User: The target is a thioesterase from the Parcubacteria group: MTKPRAFQDYFPRMTCFGCGPNNRSGLKIKSFWTEDGLNVICSWKPKITHSSGMPNVLQGGIIATLIDCHSIWTAIAYDYRDENRSFGTEPMPGYVTGTFNEIRLMRPTPLDAKIVLCARVINKLRKKAIIHCELFADGVLCAKGEITAIRLEESRYIR
The starting binder is a nanobody: QVQLVESGGGLVQTGGSLRLSCAASGRTSGVIFMGWFRQAPGKEREFVSSILLEDGTPFYANSVKGRFTISRDNAKNTVYLQMNSLKAEDTAVYYCAAYKFLSSLKDEGDQYNYWGQGTQVTVSS

Predicted starting complex, target first:
């Protein structure tokens, strides 16, 4: 029985606050293809330190960080698949965040919930990838975003 | 393009149990959550329970935790809601709902985008 490896775990030395496996203070999100290959999914559990200062409400900047990082890894994963390359092989697709086209906080996100993000690339033009990402708390949609990622000629990630 | 059909509603006394079923058909690939919402007369529709289809993780509204159990049968694209220890305040129309990630950015305003016709659950003293 094999358990799929998270996208981020192929690059264990990365230190991004949102997604780096090697950041002791980071959120350490883990992203995966769904079994049917149609979506990219992440499950994540908040800690008390992620509070907004309101009772049982996850901080909005943490939500933006989750959407940002999960979206970028979604673009990376699409490119590995589109280029028919094994995940983790060099050169790594060098996506950086270009624009938060929209991040909408639709209702308060409970801090004591399990967070699920689901994302897919909806369009690509030249070096841009447009990603839609939705965030659920205990199955309730709480936020969504559209992110433009820019693919650089070389990845700048320390990995 | 996803059709949802509920069954199992009815009349039951306080403290009793009911089991709701929801069968999904049509283009069910890409469905992420399936679950249940309810609406009592004069109230807004509220979340009851859902299941993340990727790994079977269940979720519950606080008002039903410990009394309701959601489960699924992947072979039949069916989810179930076992409702135990029913109270008068559980009286409502129960709707099966599904969330499928759409290919374009559309703001639908509602949380889940496919809905069944609803089944009445009435809890009497």
């Amino acid at each position: 029985m094999t358990k799929p490896r998270a996208f981020q775990d192929y690059f264990p030395r990365m230190t991004c606050f949102g997604c780096g496996p090697n950041n002791r203070s980071g959120l350490k999100i883990k992203s995966f293809w769904t079994e049917d290959g149609l979506n990219v999914i992440c499950s994540w559990k908040p800690k008390i330190t992620h509070s907004s200062g309101m009772p049982n409400v996850l901080q909005g900047g943490i939500i933006a960080t989750l959407i940002d990082c999960h979206s970028i890894w979604t673009a990376i994963a699409y490119d590995y698949r589109d280029e028919n390359r094994s995940f983790g092989t060099e050169p790594m697709p060098g996506y950086v965040t270009g624009t938060f086209n929209e991040i909408r906080l639709m209702r308060p996100t409970p801090l004591d919930a399990k967070i699920v993000l689901c994302a897919r690339v909806i369009n690509k033009l030249r070096k841009k990838a447009i990603i839609h990402c939705e965030l659920f708390a205990d199955g309730v949609l709480c936020a969504k975003g559209e992110i433009t990622a820019i693919r650089l000629e070389e990845s700048r990630y320390i990995r | 393009q996803v059709q949802l059909v509920e069954s199992g509603g009815g009349l039951v006394q306080t403290g009793g149990s009911l089991r709701l079923s929801c069968a999904a058909s049509g283009r069910t690939s890409g469905v992420i959550f399936m679950g249940w919402f309810r609406q009592a007369p004069g109230k807004e529709r509220e979340f009851v329970s859902s299941i993340l289809l990727e790994d079977g993780t269940p979720f519950y509204a606080n008002s039903v935790k410990g009394r309701f159990t959601i489960s699924r049968d992947n072979a039949k694209n069916t989810v179930y809601l076992q409702m135990n220890s029913l109270k008068a305040e559980d009286t409502a129309v129960y709707y099966c709902a599904a969330y499928k990630f759409l290919s374009s950015l559309k703001d639908e305003g509602d949380q889940y985008n496919y809905w069944g016709q609803g089944t009445q659950v009435t809890v009497s003293s």
Where does it sit?

Reply: Mostly across the target's strands, around I41, V116, C118, H132, E134 and F136, and against nearby loops that carry D36, K114 and G139. All three CDRs take part, and numbering runs sequentially along each chain, not by an antibody scheme. Every structure and outcome here is a computer prediction, not a measurement.

User: What does the swap E54R do in CDR2?

Reply: E54R is predicted to be deleterious. The glutamate rests against target T34 and hydrogen-bonds to the backbone of E35. Arginine lies against target F32 and I41 instead, which apparently does not repay the lost bond. The start remains the running best.

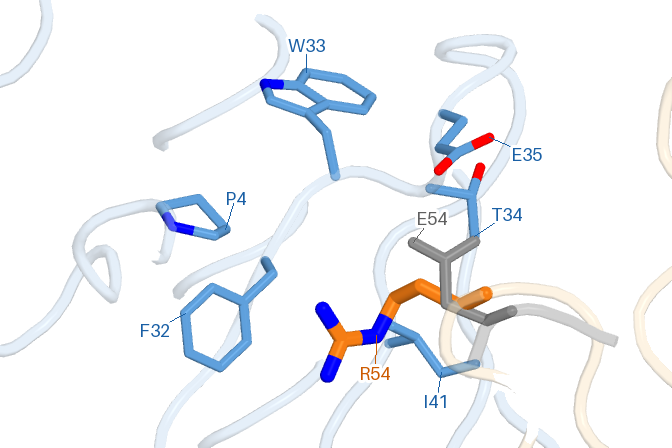
E54R near target F32, T34, E35 and I41, with the old side chain gray, the new one orange and the target blue. These views use one predicted model apiece and draw its polar contacts as dashes; only those that persist from model to model count as bonds in the text.

User: And S103Y/S104E, in CDR3?

Reply: The pair is predicted to be neutral and is not kept. Both serines only graze the target. Y103 reaches target I122, but E104 finds no steady partner and binder F101 loses target C118 and A119, so gains and losses may cancel.

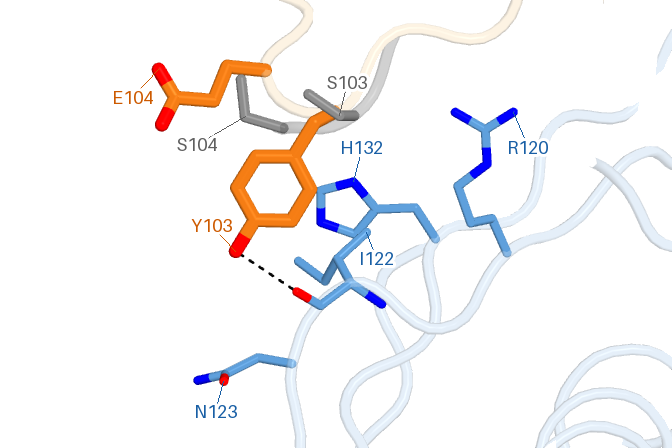
S103Y/S104E with target R120, I122 and H132.

User: How does I32A/S50Q, in CDR1 and CDR2, fare?

Reply: This candidate is expected to be a weaker binder. Alanine gives up the isoleucine's hydrophobic contact with target C118. Q50 hydrogen-bonds to the target backbone at D138 and G139, but the pose shifts and binder F33 leaves target V116. Either swap could be responsible.

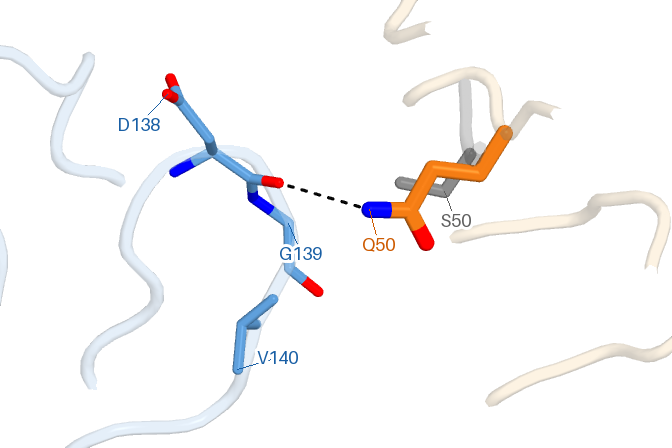
S50Q beside target D138, G139 and V140.

User: What about E54Y/Y99W?

Reply: The calculation disfavors it. Like arginine, Y54 trades the bond to target E35 for contact with F32 and I41. In CDR3, W99 still covers target E134 and F136 but lacks the tyrosine's hydrogen bond to E134. Both swaps remove a polar anchor, which plausibly explains the decline.

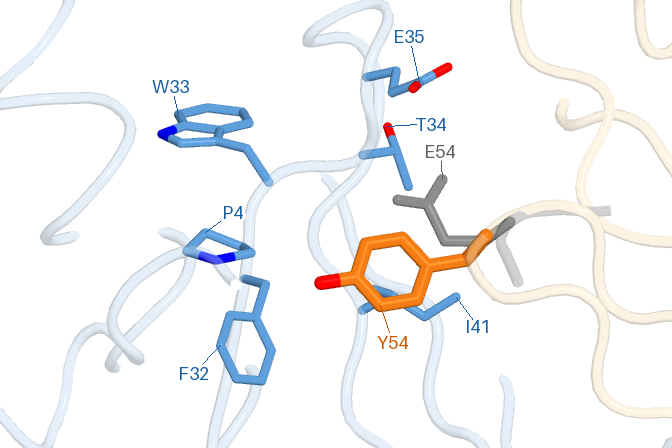
E54Y among target F32, T34, E35 and I41.

User: And S50T/L105V?

Reply: That is predicted to be beneficial, and it becomes the running best. Threonine's extra methyl group turns a glancing touch on target G139 into close contact. In CDR3, the shorter V105 keeps target H132 and releases E146. Several other contacts fade too, so the contacts do not readily explain the gain, and neither swap can claim it alone.

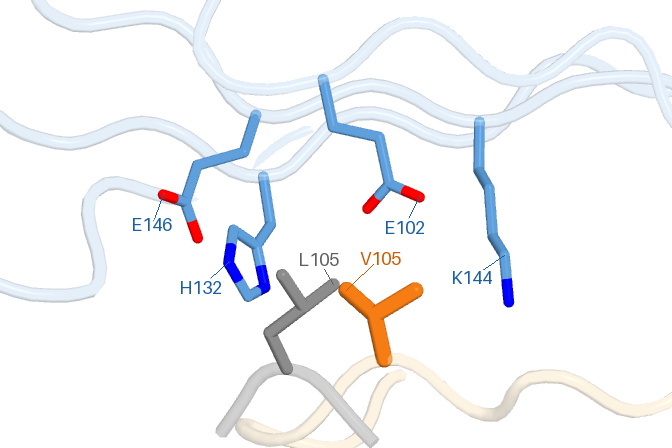
L105V with target E102, H132, K144 and E146.

User: What does F101L/G109N do on that background?

Reply: It is expected to give a stronger binder, and both CDR3 swaps carry forward. In the running best, F101 lies against target R120, I122 and H132, whereas leucine settles onto C118, A119, R120 and E134. The backbone of binder L102 gains hydrogen bonds to target H132 and E134, suggesting that a slimmer side chain lets the loop sit closer. N109, like the glycine, only brushes the target, though a contribution from it cannot be excluded.

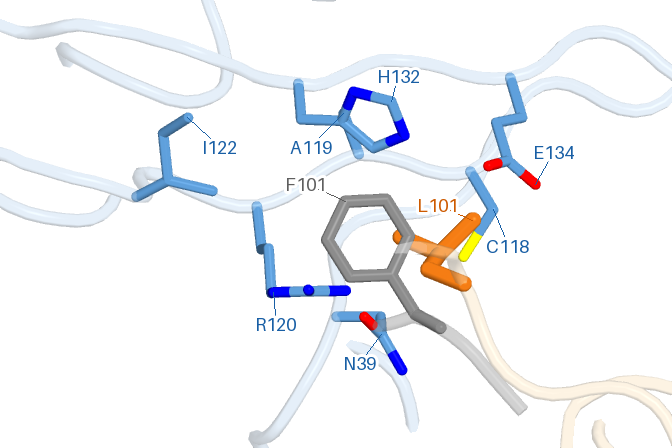
F101L among target C118, A119, R120, H132 and E134.

User: Does S29K/L102I change anything?

Reply: It is predicted to be harmless but no help, so the running best stands. In CDR1, either residue at 29 just skims target D36 and L38. I102 keeps the backbone bond to target H132 and loses those to R120 and E134, perhaps offset by a new one from binder N109 to target K144.

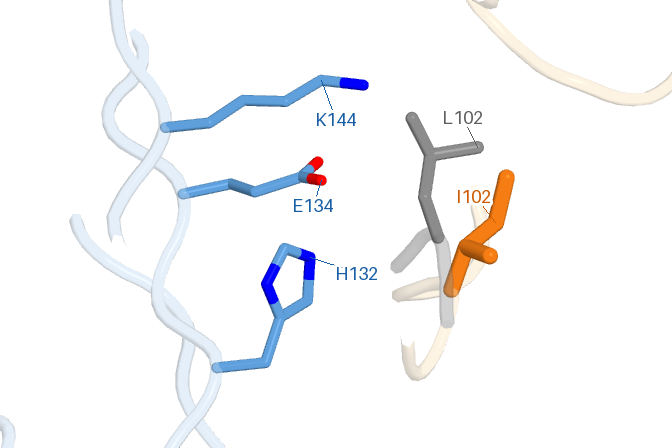
L102I near target H132, E134 and K144.

User: How about L52I/V105I?

Reply: The calculation strongly disfavors this candidate. In CDR2, L52 fits against target I41 and V116, which isoleucine hardly reaches. V105 by now touches target E102, K144, G145 and E146, and I105 retains only E146. Both positions stay hydrophobic, so shape is the likely problem.

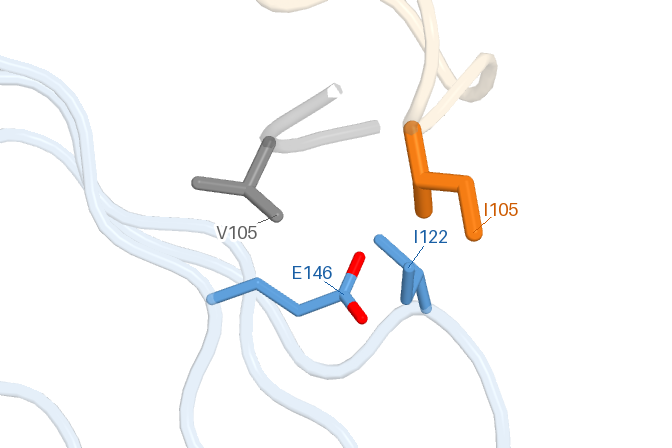
V105I near target I122 and E146, with the old binder laid onto the new pose.

User: And G30K/T50R?

Reply: That is expected to be a much weaker binder. The backbone of G30, in CDR1, hydrogen-bonds to target D36. Lysine loses that bond and brings its positive charge close to target R120, which should repel it. R50 bonds to the backbone of target D138, but its bulk may be hard to accommodate.

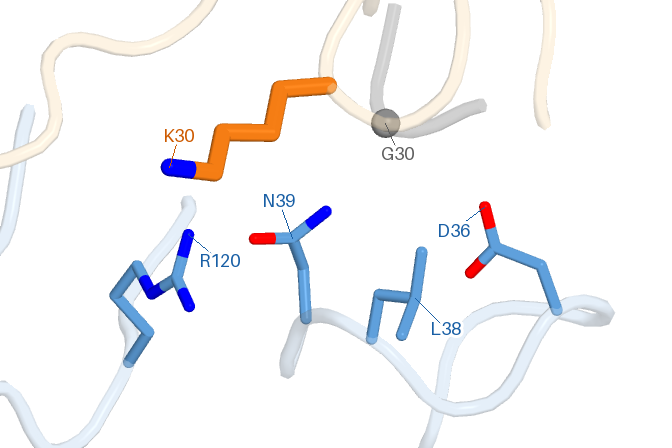
G30K with target D36, L38, N39 and R120.

User: What happens with T50H/N109F?

Reply: The pair is predicted to be very harmful. H50 bonds to the target backbone at D138 and G139, while F109 has no lasting contact. Meanwhile binder L52 loses target V116, and binder L102 loses its bonds to H132 and E134. Glutamine, arginine and histidine at 50 all add hydrogen bonds in losing candidates, which suggests a preference for small residues, although each comes with a second swap.

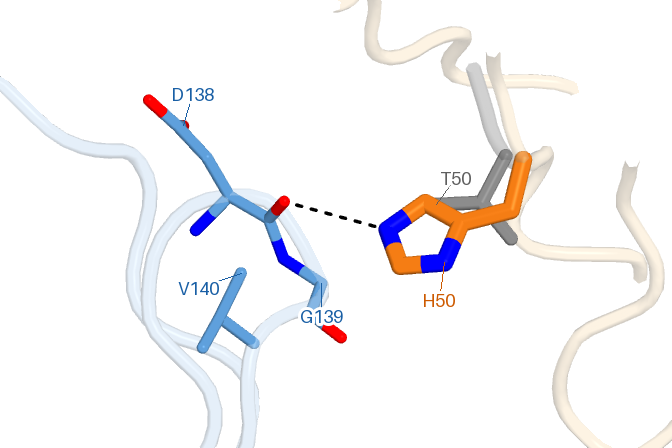
T50H beside target D138, G139 and V140.

User: What about L102G alone?

Reply: L102G is favored by the calculation and joins the running best. Glycine gives up the leucine's contact with target E134 but keeps all three backbone bonds, to R120, H132 and E134. Binder V105 also gains a backbone bond to target R104. Position 102 seems to work through its main chain, and glycine's flexibility may help the loop settle.

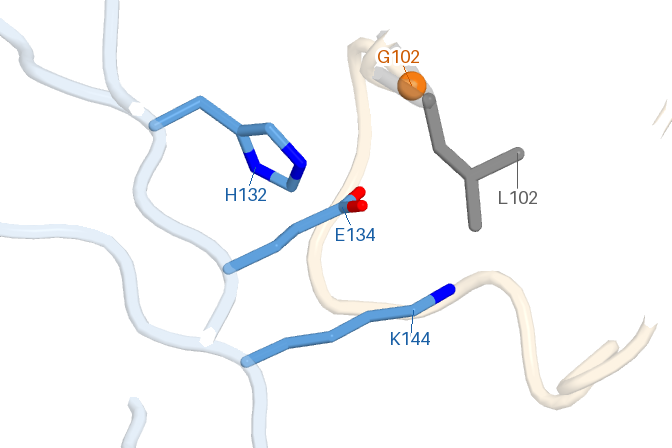
L102G near target H132, E134 and K144.

User: And T57V/L101V?

Reply: The prediction is for a weaker binder. In CDR2, valine lacks the hydroxyl with which T57 bonds to target K114. L101 spans target C118, A119, R120, H132 and E134, while V101 reaches only R120, and the pose shifts. Valine is probably too short there, though the two losses cannot be separated.

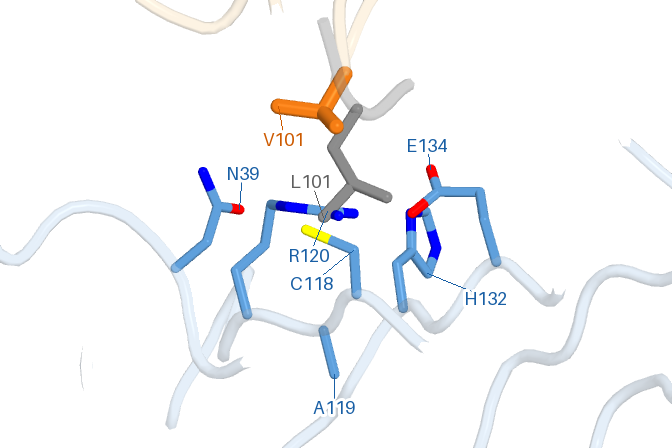
L101V among target C118, A119, R120, H132 and E134.

User: How does S104T fare?

Reply: It is predicted to be neutral and is not carried forward. Serine and threonine both make only passing contact with target H132 and K144, so the added methyl group seems to have little to do.

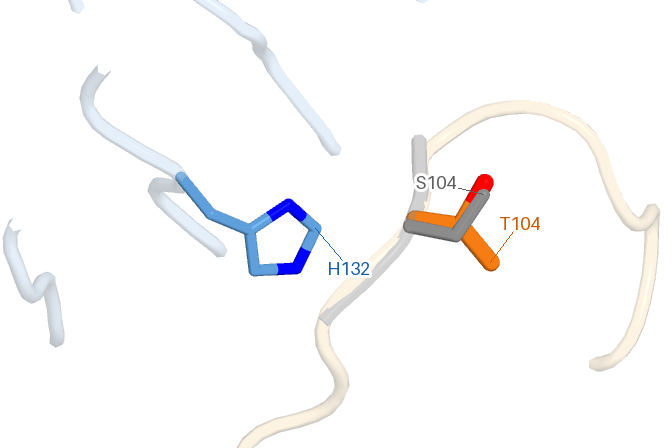
S104T beside target H132.

User: And D55G/Y112F?

Reply: Together they are predicted to be deleterious. In CDR2, D55 lies loosely by target K114, and glycine drops even that contact. In CDR3, phenylalanine lacks the hydroxyl that links Y112 to the backbone of target G139. That bond is the clearer loss, but binder F33 also leaves target V116, and neither swap is isolated.

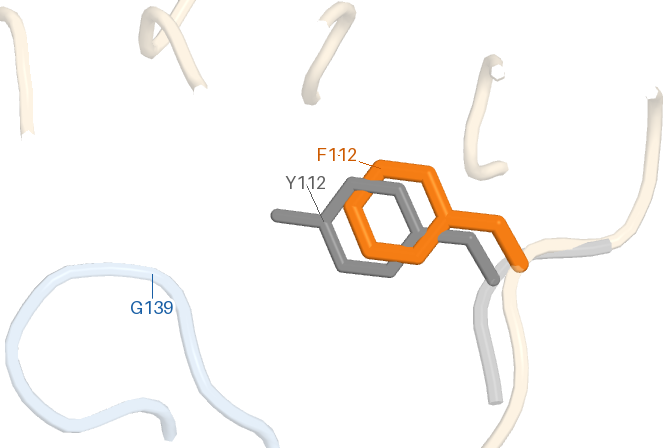
Y112F beside target G139.

User: What does F33L/L52Y do?

Reply: It is expected to bind far more weakly. In the running best, F33 covers target V116, F136 and G139, and L52 adjoins V116. The candidate has no reliably predicted placement, so its contacts cannot be read. Shrinking one side chain and enlarging the other may spoil their shared hydrophobic patch.

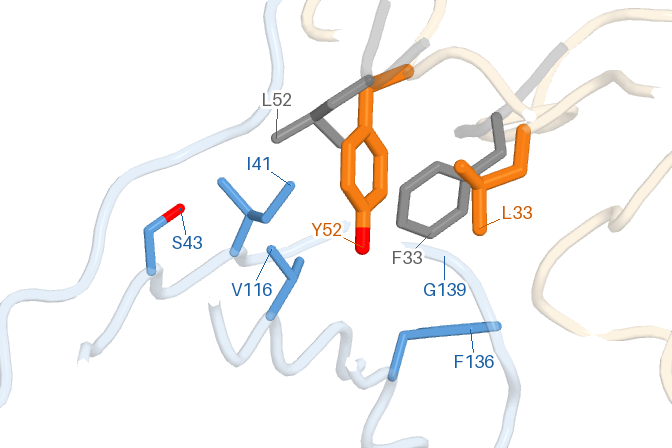
F33L/L52Y with target I41, V116, F136 and G139.

User: What about V105W?

Reply: V105W is predicted to be harmful. Tryptophan keeps valine's contacts with target K144, G145 and E146, reaches H132 and hydrogen-bonds to E102. However, the backbone bond to target R104 goes, as does the one from binder G102 to target R120. The large ring probably displaces the loop from its main-chain anchors.

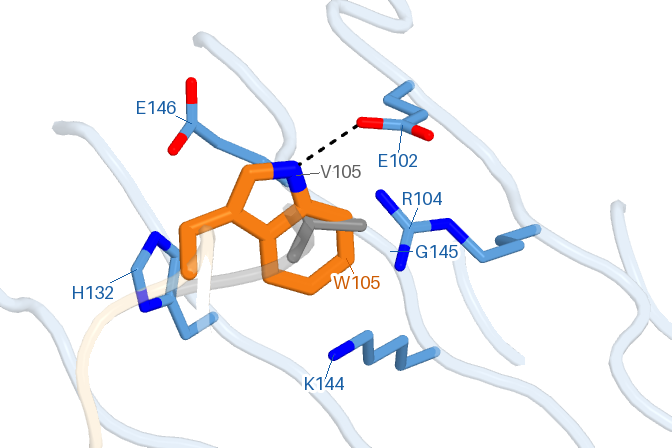
V105W among target E102, R104, H132, K144 and E146.

User: And Y99E/S104T?

Reply: This candidate is disfavored by the calculation. E99 still touches target F136, but replaces the tyrosine's hydrogen bond to E134 with a negative charge beside that glutamate. T104 has no steady contact, and since S104T alone is predicted to be neutral, Y99E is the likely cause.

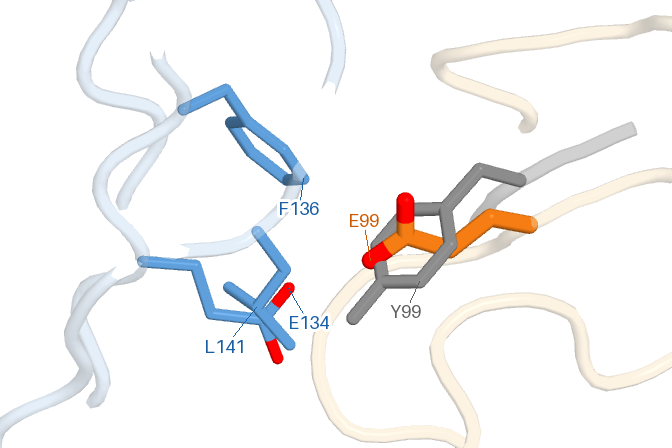
Y99E near target E134, F136 and L141.

User: Which design comes out best overall?

Reply: The one carrying S50T/F101L/L102G/L105V/G109N. It is predicted to be a far stronger binder than the start, with a confidently modelled interface.
Its sequence is: QVQLVESGGGLVQTGGSLRLSCAASGRTSGVIFMGWFRQAPGKEREFVSTILLEDGTPFYANSVKGRFTISRDNAKNTVYLQMNSLKAEDTAVYYCAAYKLGSSVKDENDQYNYWGQGTQVTVSS

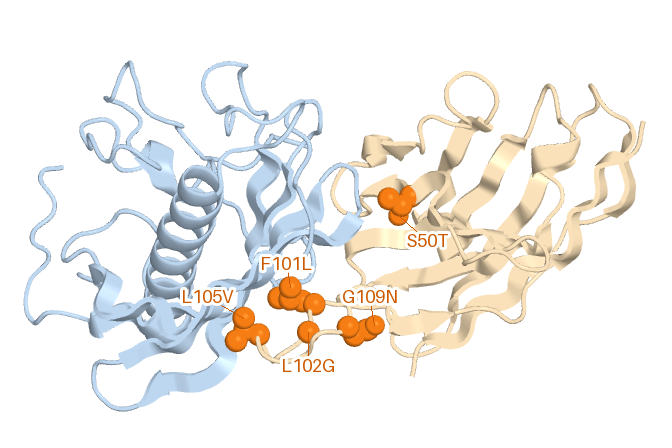
The final complex, with the target pale blue, the binder pale orange and side chains that differ from the start as orange spheres.

User: So what does this target want from a binder?

Reply: The predictions favor closely fitted hydrophobic side chains over the target's strands: binder I32 on C118, F33 and L52 around V116, leucine at 101 between C118 and E134, and a compact valine at 105 by K144 to E146. Glycine at 102 suits a CDR3 that holds the strands through backbone hydrogen bonds.

Around these, they favor keeping the polar anchors: binder G30 to target D36, E54 to the E35 backbone, T57 to K114, Y99 to E134 and Y112 to the G139 backbone. A small residue such as threonine suits binder position 50, while 29, 103 and 104 appear tolerant. Many of these preferences rest on paired swaps, so they are tentative.

The predictions disfavor like charges near target R120 or E134, bulky residues at binder 50, 54 or 105, and swaps that shorten L101 or reshape F33 and L52. An added hydrogen bond tends not to help when it costs the fit elsewhere.